Substitutions in a nanobody designed against a bacterial cupin domain

The target was an (S)-ureidoglycine aminohydrolase cupin domain-containing protein from Actinomycetes, possibly a single domain of it: MSDRLLSPDVLAHDLAPLTTLGDAEVGLWGMEPGVDHDTEADEVFVVLAGRGTVEFEDGEVVDLAPGVAVRLRAGERTTWTVTERLRKVYVAR

The starting binder was this nanobody (VHH): EVQLVESGGGLVQPGGSLRLSCAASGRTDGIKVMGWFRQAPGKGRELVASIRTSGGSTYYPDSVEGRFTISRDNAKRMVYLQMNSLRAEDTAVYYCAAIYSYRFLLRVDYWGQGTQVTVSS

Structure prediction before any mutation:
């Protein structure tokens, strides 16, 4: 019943807004296995489920697995390769 | 640039149904999310349905879950909102939205002009 409960199951959605905190958005994002490209916002995310990688323009590759937290900066161009259905929670501005 | 044109609004009795349509034209490549927002008099715009263009997954807030259904027809470049079991509090202007970013609460890139839905006895 509560304004405190943002989601009974954060793994149920591959894209959903949860709330705002000041000028930041907290939400859910995910991706089916495959490859995609994005231009990022100022963001922190934590992986909730799944596996893959995110590669940055400078060649750095970060492995994604449950529990991994990543900082993204606005304007970064990324390549996401997902091998197991990915779910993450993000805070972005 | 993208143009969005809504249609299908009108006057309906409580418990009734309406289907809204949104025709998209222009450069629709790269749209990540299509959504429907509504704005009641004196209130801000609120999301009532969204659909991801890749994979077609949907999201609804609690206030409309189970009553509203968003769908897409890619061939016709149309997005629909089926509204069932309408209530007086659903009275609002309904806007189609196109979003190029998965952070659609922070950034809606294109809005339609809106279509009025009035639920009244």
């Amino acid at each position: 019943m509560s304004d405190r409960l943002l989601s009974p199951d954060v793994l149920a959605h591959d894209l959903a807004p949860l709330t705002t905190l000041g000028d930041a958005e907290v939400g859910l994002w995910g991706m089916e296995p495959g490859v995609d490209h994005d231009t990022e916002a100022d963001e922190v995310f934590v992986v909730l489920a799944g596996r893959g990688t995110v590669e940055f323009e400078d060649g750095e590759v970060v492995d994604l697995a449950p529990g991994v937290a990543v900082r993204l900066r606005a304007g970064e161009r990324t390549t996401w390769t997902v091998t197991e259905r990915l779910r993450k929670v993000y805070v972005a501005r | 640039e993208v143009q969005l044109v809504e249609s299908g609004g009108g006057l309906v009795q409580p418990g009734g149904s309406l289907r809204l349509s949104c025709a998209a034209s222009g450069r629709t490549d790269g749209i990540k999310v299509m959504g429907w927002f509504r704005q009641a008099p004196g209130k801000g715009r609120e999301l009532v349905a969204s659909i991801r263009t890749s994979g077609g997954s949907t999201y609804y807030p609690d206030s409309v879950e189970g009553r509203f259904t968003i769908s897409r027809d890619n061939a016709k470049r149309m997005v629909y909102l089926q509204m069932n079991s309408l209530r007086a509090e659903d009275t609002a202007v309904y806007y189609c939205a196109a979003i190029y970013s998965y952070r659609f609460l922070l950034r809606v890139d294109y809005w339609g002009q809106g279509t009025q839905v009035t639920v009244s006895s």

The site lay mostly on the target's strands. It combined a largely nonpolar patch (L15, A16, P17 and W29) with many acidic residues, including D14 and D23 in loops and E25, D38, E40 and E43 in strands. In the starting model, the nanobody's CDR2 met the target around D14 and P17, while CDR3 reached across the nonpolar patch to E25, E40 and E43. Residues are numbered sequentially along each chain, without an antibody numbering scheme.

Nothing was tested in a laboratory: all structures and effects on binding are computed predictions. Each step made one substitution in the running best, initially the starting design, and was judged against it.

Step 1. Changing R to Y at position 52, in CDR2, decreased predicted affinity sharply. The binder's R52 had formed a salt bridge with target D14 and hydrogen bonds to the backbone of D14 and G30. With tyrosine, the nanobody could not be placed reliably on the target. A neutral ring probably could not replace a charged group that donates hydrogen bonds in several directions. The starting design was kept.

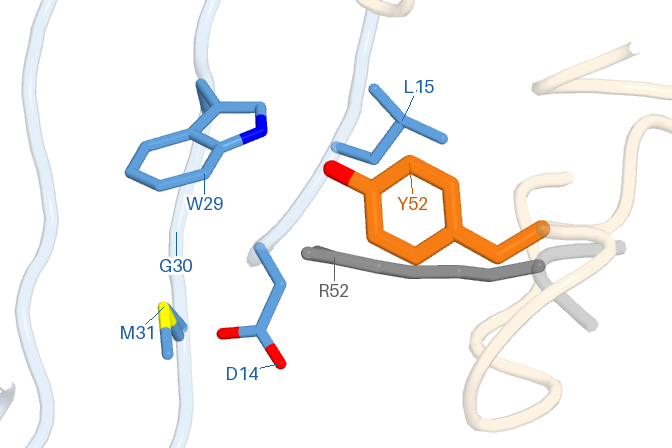
R to Y at position 52 near target D14, W29 and G30, with the old side chain gray, the new one orange and target residues blue. Throughout, dashed lines are the polar contacts of just the one model drawn; the text counts only contacts that most of the models share.

Step 2. The substitution of Y to V at position 59, also in CDR2, was predicted to be neutral. Tyrosine had lain against target H13, A16 and P17, whereas valine reached only P17. This suggested that a nonpolar contact with the proline supplied much of what the position offered. The running best did not change.

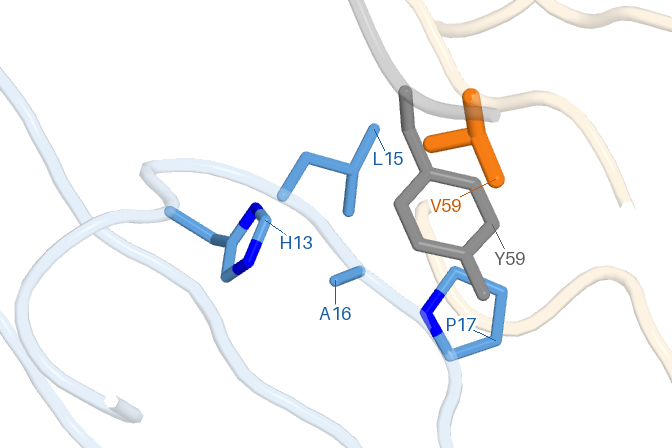
Y to V at position 59, beside target H13, A16 and P17.

Step 3. With Y to F at position 59, predicted affinity increased. Phenylalanine stayed against target A16 and P17, though it no longer touched H13 in this model, so added contact did not explain the gain. The tyrosine hydroxyl had made no hydrogen bond to the target, and removing it may have spared the cost of taking a polar group out of water. F59 was carried forward.

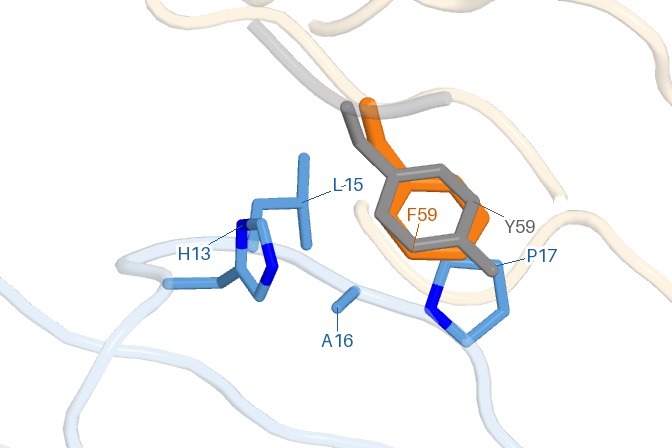
Y to F at position 59, beside target H13, A16 and P17.

Step 4. Replacing S with N at position 57, in CDR2, was predicted to be strongly deleterious. Like serine, asparagine hydrogen-bonded to target D14, and it also pressed against that residue. Farther away, binder L106 lost touch with target D23. Since the hydrogen bond survived, the larger side chain may have crowded the aspartate that binder R52 also engaged. Serine stayed.

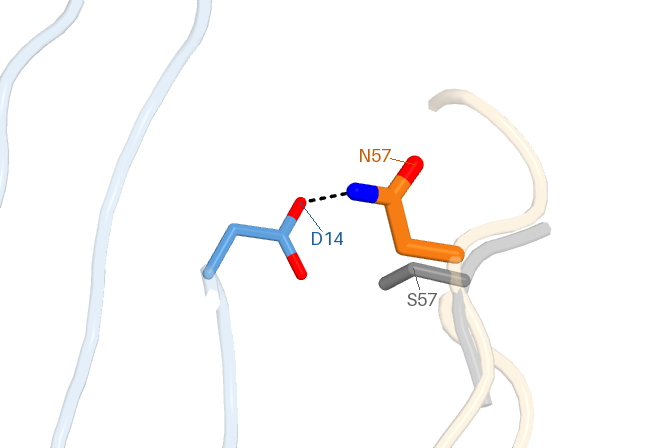
S to N at position 57, next to target D14.

Step 5. The variant with Y to W at position 102, in CDR3, was expected to be a weaker binder. Tryptophan preserved tyrosine's contacts with target L15 and W29 and its backbone hydrogen bond to Y90, and even added a hydrogen bond to D38. These contacts did not account for the decline, although the bulkier ring may have fitted less comfortably. The substitution was dropped.

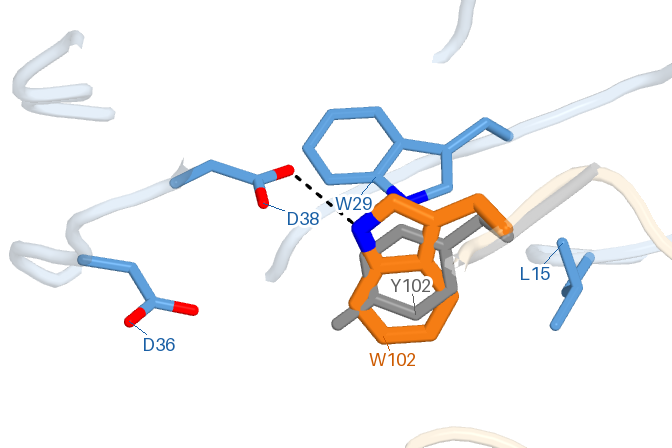
Y to W at position 102, among target L15, W29, D36 and D38.

Step 6. Predicted affinity decreased with R to Q at position 103, in CDR3. Arginine had formed salt bridges with target E40 and E43 while resting against A41, Y90 and A92. Glutamine reached the same residues but offered the glutamates only neutral hydrogen bonds, and the neighboring binder residue F104 lost its hold on target L15, P17 and E25. The acidic cluster appeared to prefer a full positive charge, and arginine was retained.

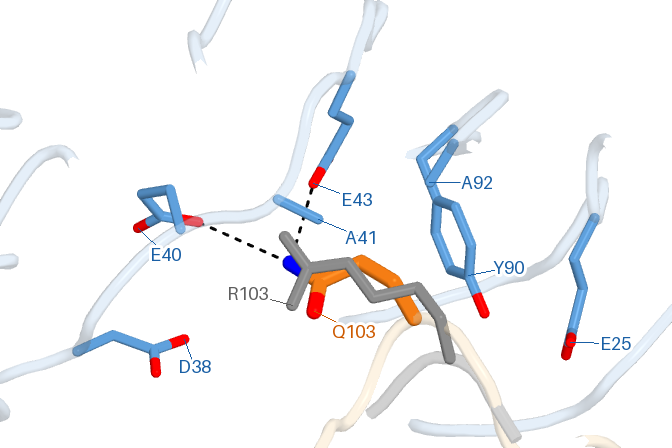
R to Q at position 103, with target E40, A41, E43, Y90 and A92.

Step 7. The substitution of R to T at position 52 was predicted to be highly deleterious. In the running best, arginine bonded to target D14 and G30 and also lay along L15 and W29. Threonine, like tyrosine, left the complex without a dependable modelled arrangement. Its short, uncharged side chain presumably could neither span the distance nor pair with the aspartate as arginine had. R52 remained.

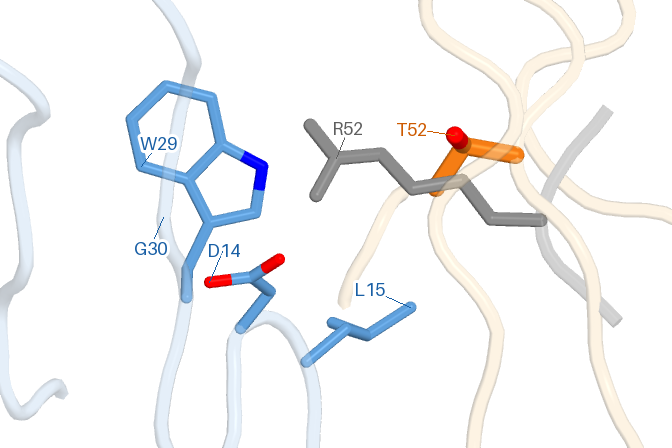
R to T at position 52, near target D14, L15, W29 and G30.

Step 8. Changing S to H at position 57 gave what was expected to be a much weaker binder. Histidine kept the hydrogen bond to target D14 and added contact with it, but binder R52 lost both its hydrogen bond to the D14 backbone and its contact with L15. This supported the idea that extra bulk here disturbed the fit around D14. The variant was set aside.

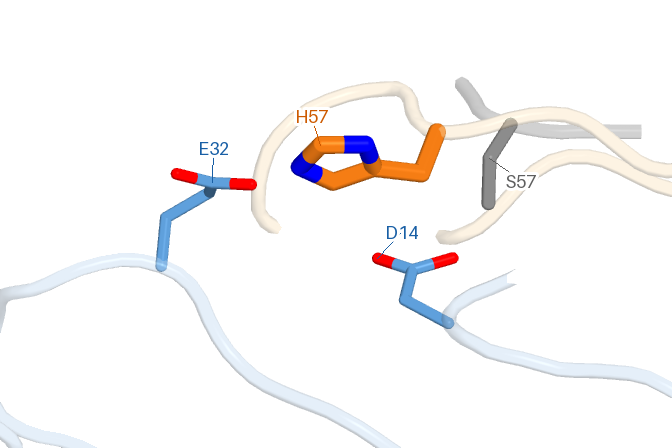
S to H at position 57, with target D14 and E32.

Step 9. A large decrease in predicted affinity followed K to H at position 32, in CDR1. Lysine had formed a salt bridge with target D38, whereas histidine, shorter and mostly uncharged at neutral pH, made no lasting contact with the target. Binder R103 picked up a salt bridge to D38 but left A41, and binder Y102 lost its backbone hydrogen bond to target Y90. The rearrangement apparently could not make up for the lysine, which was kept.

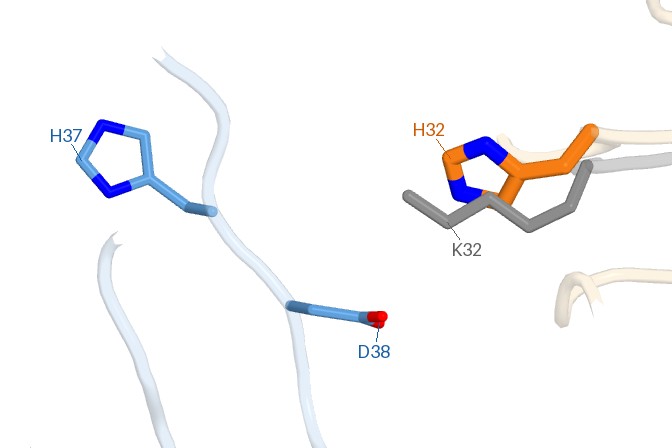
K to H at position 32, near target H37 and D38.

Step 10. The substitution of I to N at position 99, in CDR3, was predicted to be beneficial. Neither residue touched the target consistently, so any effect was probably indirect. Binder V33 gained contact with target L15, and binder F59 with target H13 and L18. Meanwhile, binder Y102 lost its backbone hydrogen bond to target Y90, and binder F104 left L15. Asparagine may have changed how the loop sat, but this mixed exchange did not establish a cause. N99 joined F59 in the running best.

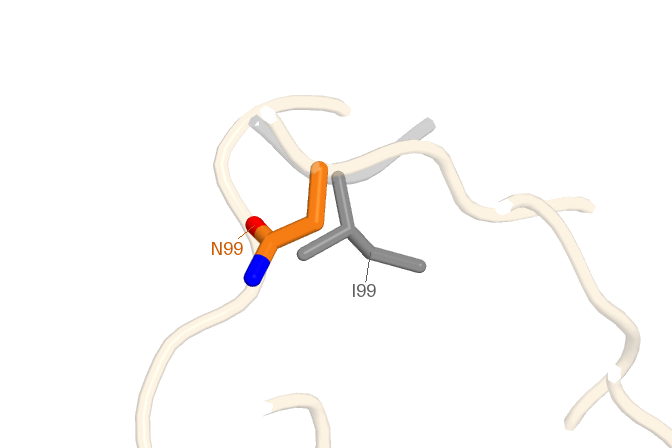
I to N at position 99, with no target residue close enough to be drawn.

Step 11. With S to W at position 50, in CDR2, the nanobody was expected to be a weaker binder. Serine had only grazed target P17, while tryptophan covered L15, A16 and P17. However, binder V33 lost L15, and binder F59 lost target H13 and L18. The large ring seemed to gain its contacts at the expense of residues already using this stretch, and it was not adopted.

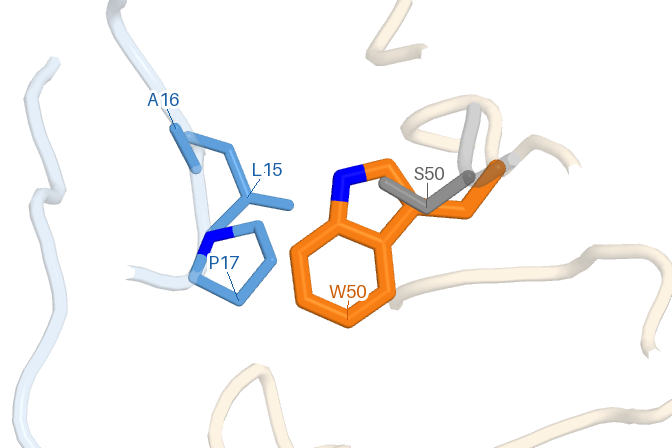
S to W at position 50, against target L15, A16 and P17.

Step 12. Changing F to V at position 104, in CDR3, decreased predicted affinity. Valine retained both the contact with target P17 and the backbone hydrogen bond to E25. The losses lay elsewhere: binder Y102 gave up a hydrogen bond to target E43, and binder F59 drew away from H13 and L18. The ring may have helped to shape the loop in a way that valine could not. F104 stayed.

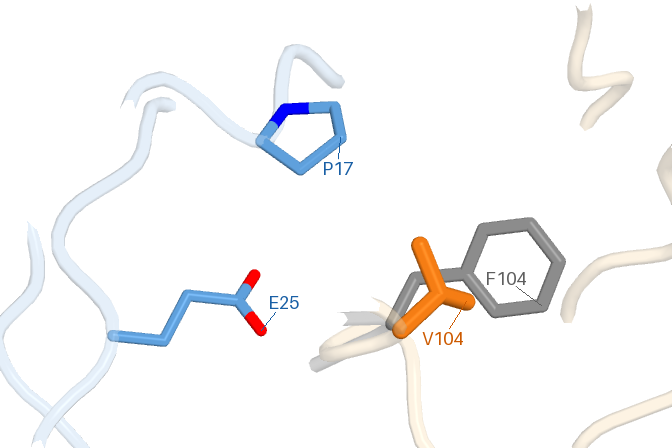
F to V at position 104, near target P17 and E25.

Step 13. The substitution of L to I at position 105, in CDR3, was predicted to be deleterious. Leucine had touched target P17, T19, T20 and E25, with a backbone hydrogen bond to E25. Isoleucine kept all of this except T19, while the adjacent binder residue F104 lost target P17. The two side chains are isomers, which pointed to shape: isoleucine branches at the β carbon, right beside the backbone. The running best was unchanged.

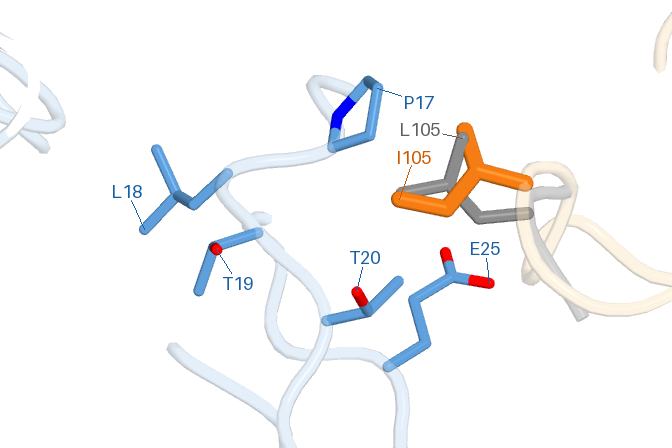
L to I at position 105, with target P17, T19, T20 and E25.

Step 14. Predicted affinity decreased steeply with L to P at position 106, in CDR3. Leucine had rested against target T20, D23, A24 and E25 and made a backbone hydrogen bond to E25. Proline held none of these, and the nanobody moved on the target. Because proline lacks an amide hydrogen and restricts the backbone, it probably broke the main-chain pairing as well as removing leucine's nonpolar contacts. It was rejected.

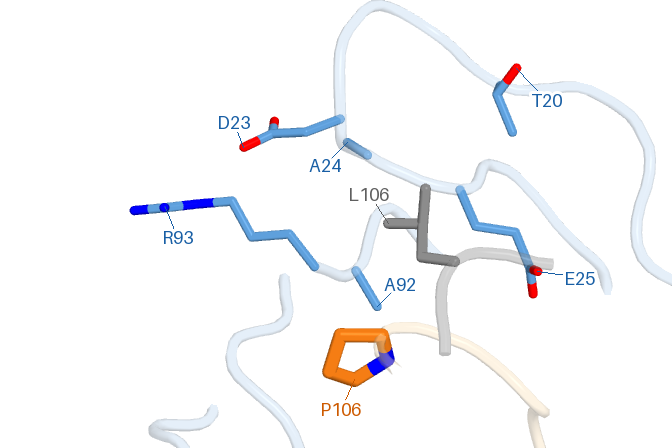
L to P at position 106, near target T20, D23, A24 and E25.

Step 15. The variant with L to F at position 105 was expected to be a stronger binder. Phenylalanine kept the contacts with target P17 and E25, including the backbone hydrogen bond, and traded T19 and T20 for L15 and A16. A broad ring on this more hydrophobic surface plausibly outweighed the contacts lost elsewhere, such as that of binder R52 with target W29. F105 was carried forward with F59 and N99.

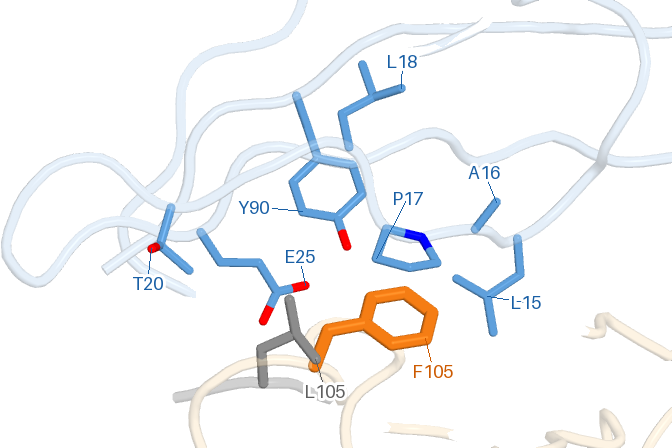
L to F at position 105, with target L15, A16, P17, T20 and E25.

Step 16. Replacing R with I at position 52 was predicted to be severely deleterious. Isoleucine still touched target D14 and L15, but could form neither the salt bridge to D14 nor the hydrogen bonds to the D14 and G30 backbone. New hydrogen bonds from binder Y102 to target E43 and K88 did not compensate. Together with the tyrosine and threonine variants, this implied that arginine's charged tip was what mattered most. R52 was kept.

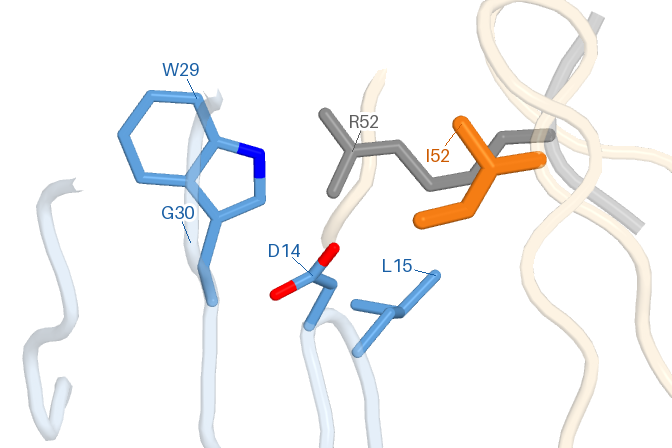
R to I at position 52, near target D14, L15, W29 and G30.

Step 17. With R to E at position 107, in CDR3, predicted affinity decreased greatly. Arginine had only brushed target D23 and E25, and glutamate made no persistent contact. Binder F105 also slipped from target L15 and A16 toward T19. Electrostatic forces act beyond direct contact, so reversing the charge near these acidic residues likely turned attraction into repulsion. The running best retained arginine.

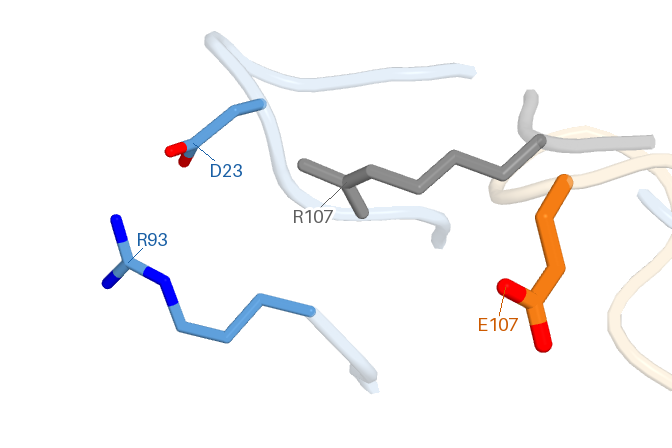
R to E at position 107, near target D23 and R93.

Step 18. Changing F to V at position 105 produced what was expected to be a far weaker binder. Valine maintained the contacts with target P17 and E25 and the backbone hydrogen bond, but fell short of L15 and A16. Like isoleucine, it is β-branched, and it is smaller still. The series suggested that this position rewarded a large side chain that widens farther from the backbone. F105 remained.

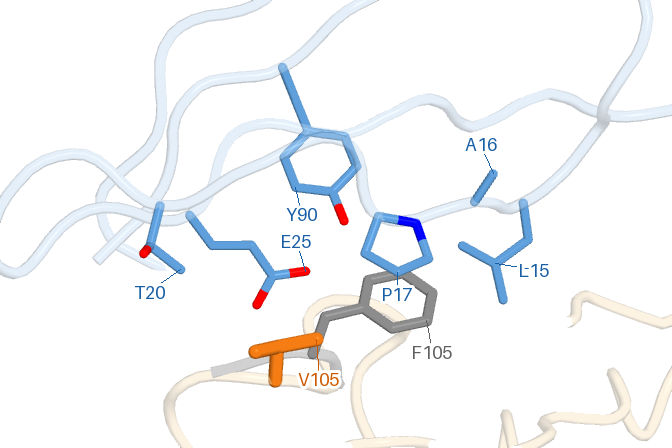
F to V at position 105, with target L15, A16, P17 and E25.

Step 19. The substitution of S to M at position 57 was predicted to be strongly deleterious. Methionine lay against target D14 without replacing serine's hydrogen bond, and binder F105 lost contact with target L15. Asparagine and histidine had also fared badly despite keeping that bond, so excess size was the likeliest shared cause. Serine was retained.

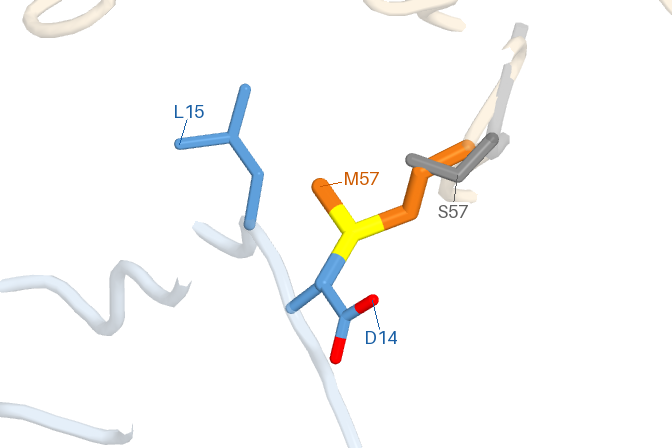
S to M at position 57, beside target D14 and L15.

The best design overall came from step 15 and combined Y to F at position 59, I to N at position 99 and L to F at position 105. It was expected to be a much stronger binder than the starting nanobody, and its interface was modelled with confidence.

Its sequence was: EVQLVESGGGLVQPGGSLRLSCAASGRTDGIKVMGWFRQAPGKGRELVASIRTSGGSTFYPDSVEGRFTISRDNAKRMVYLQMNSLRAEDTAVYYCAANYSYRFFLRVDYWGQGTQVTVSS

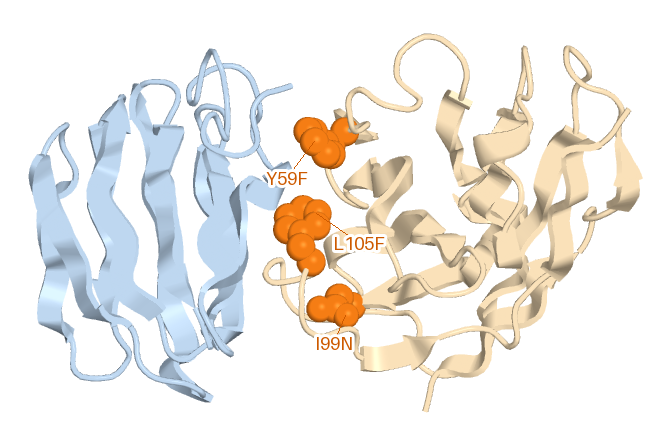
The final complex, with the target pale blue, the binder pale orange and the side chains that differ from the start shown as orange spheres.

For this target, the predictions favor positive charge facing the acidic residues. That means arginine at binder position 52 for target D14 and the G30 backbone, and arginine at 103 for D38, E40 and E43. They also favor lysine at 32, near target H37 and D38, and arginine over glutamate at 107. Position 57 appears to need a small hydrogen-bond donor beside D14, with serine preferred to every larger residue tried.

On the nonpolar patch, the predictions favor phenylalanine at binder positions 59 and 105 around target A16 and P17, and tyrosine at 102 against L15 and W29. Leucine at 106 suits the surface around target T20 and A24, and the backbones of 105 and 106 should stay free to hydrogen-bond with E25. Phenylalanine at 104 and asparagine at 99 are also preferred, perhaps for their effect on loop shape. The changes to avoid are removing or reversing the positive charges, adding bulk at 50, 57 or 102, placing β-branched residues at 104 or 105, and putting proline at 106.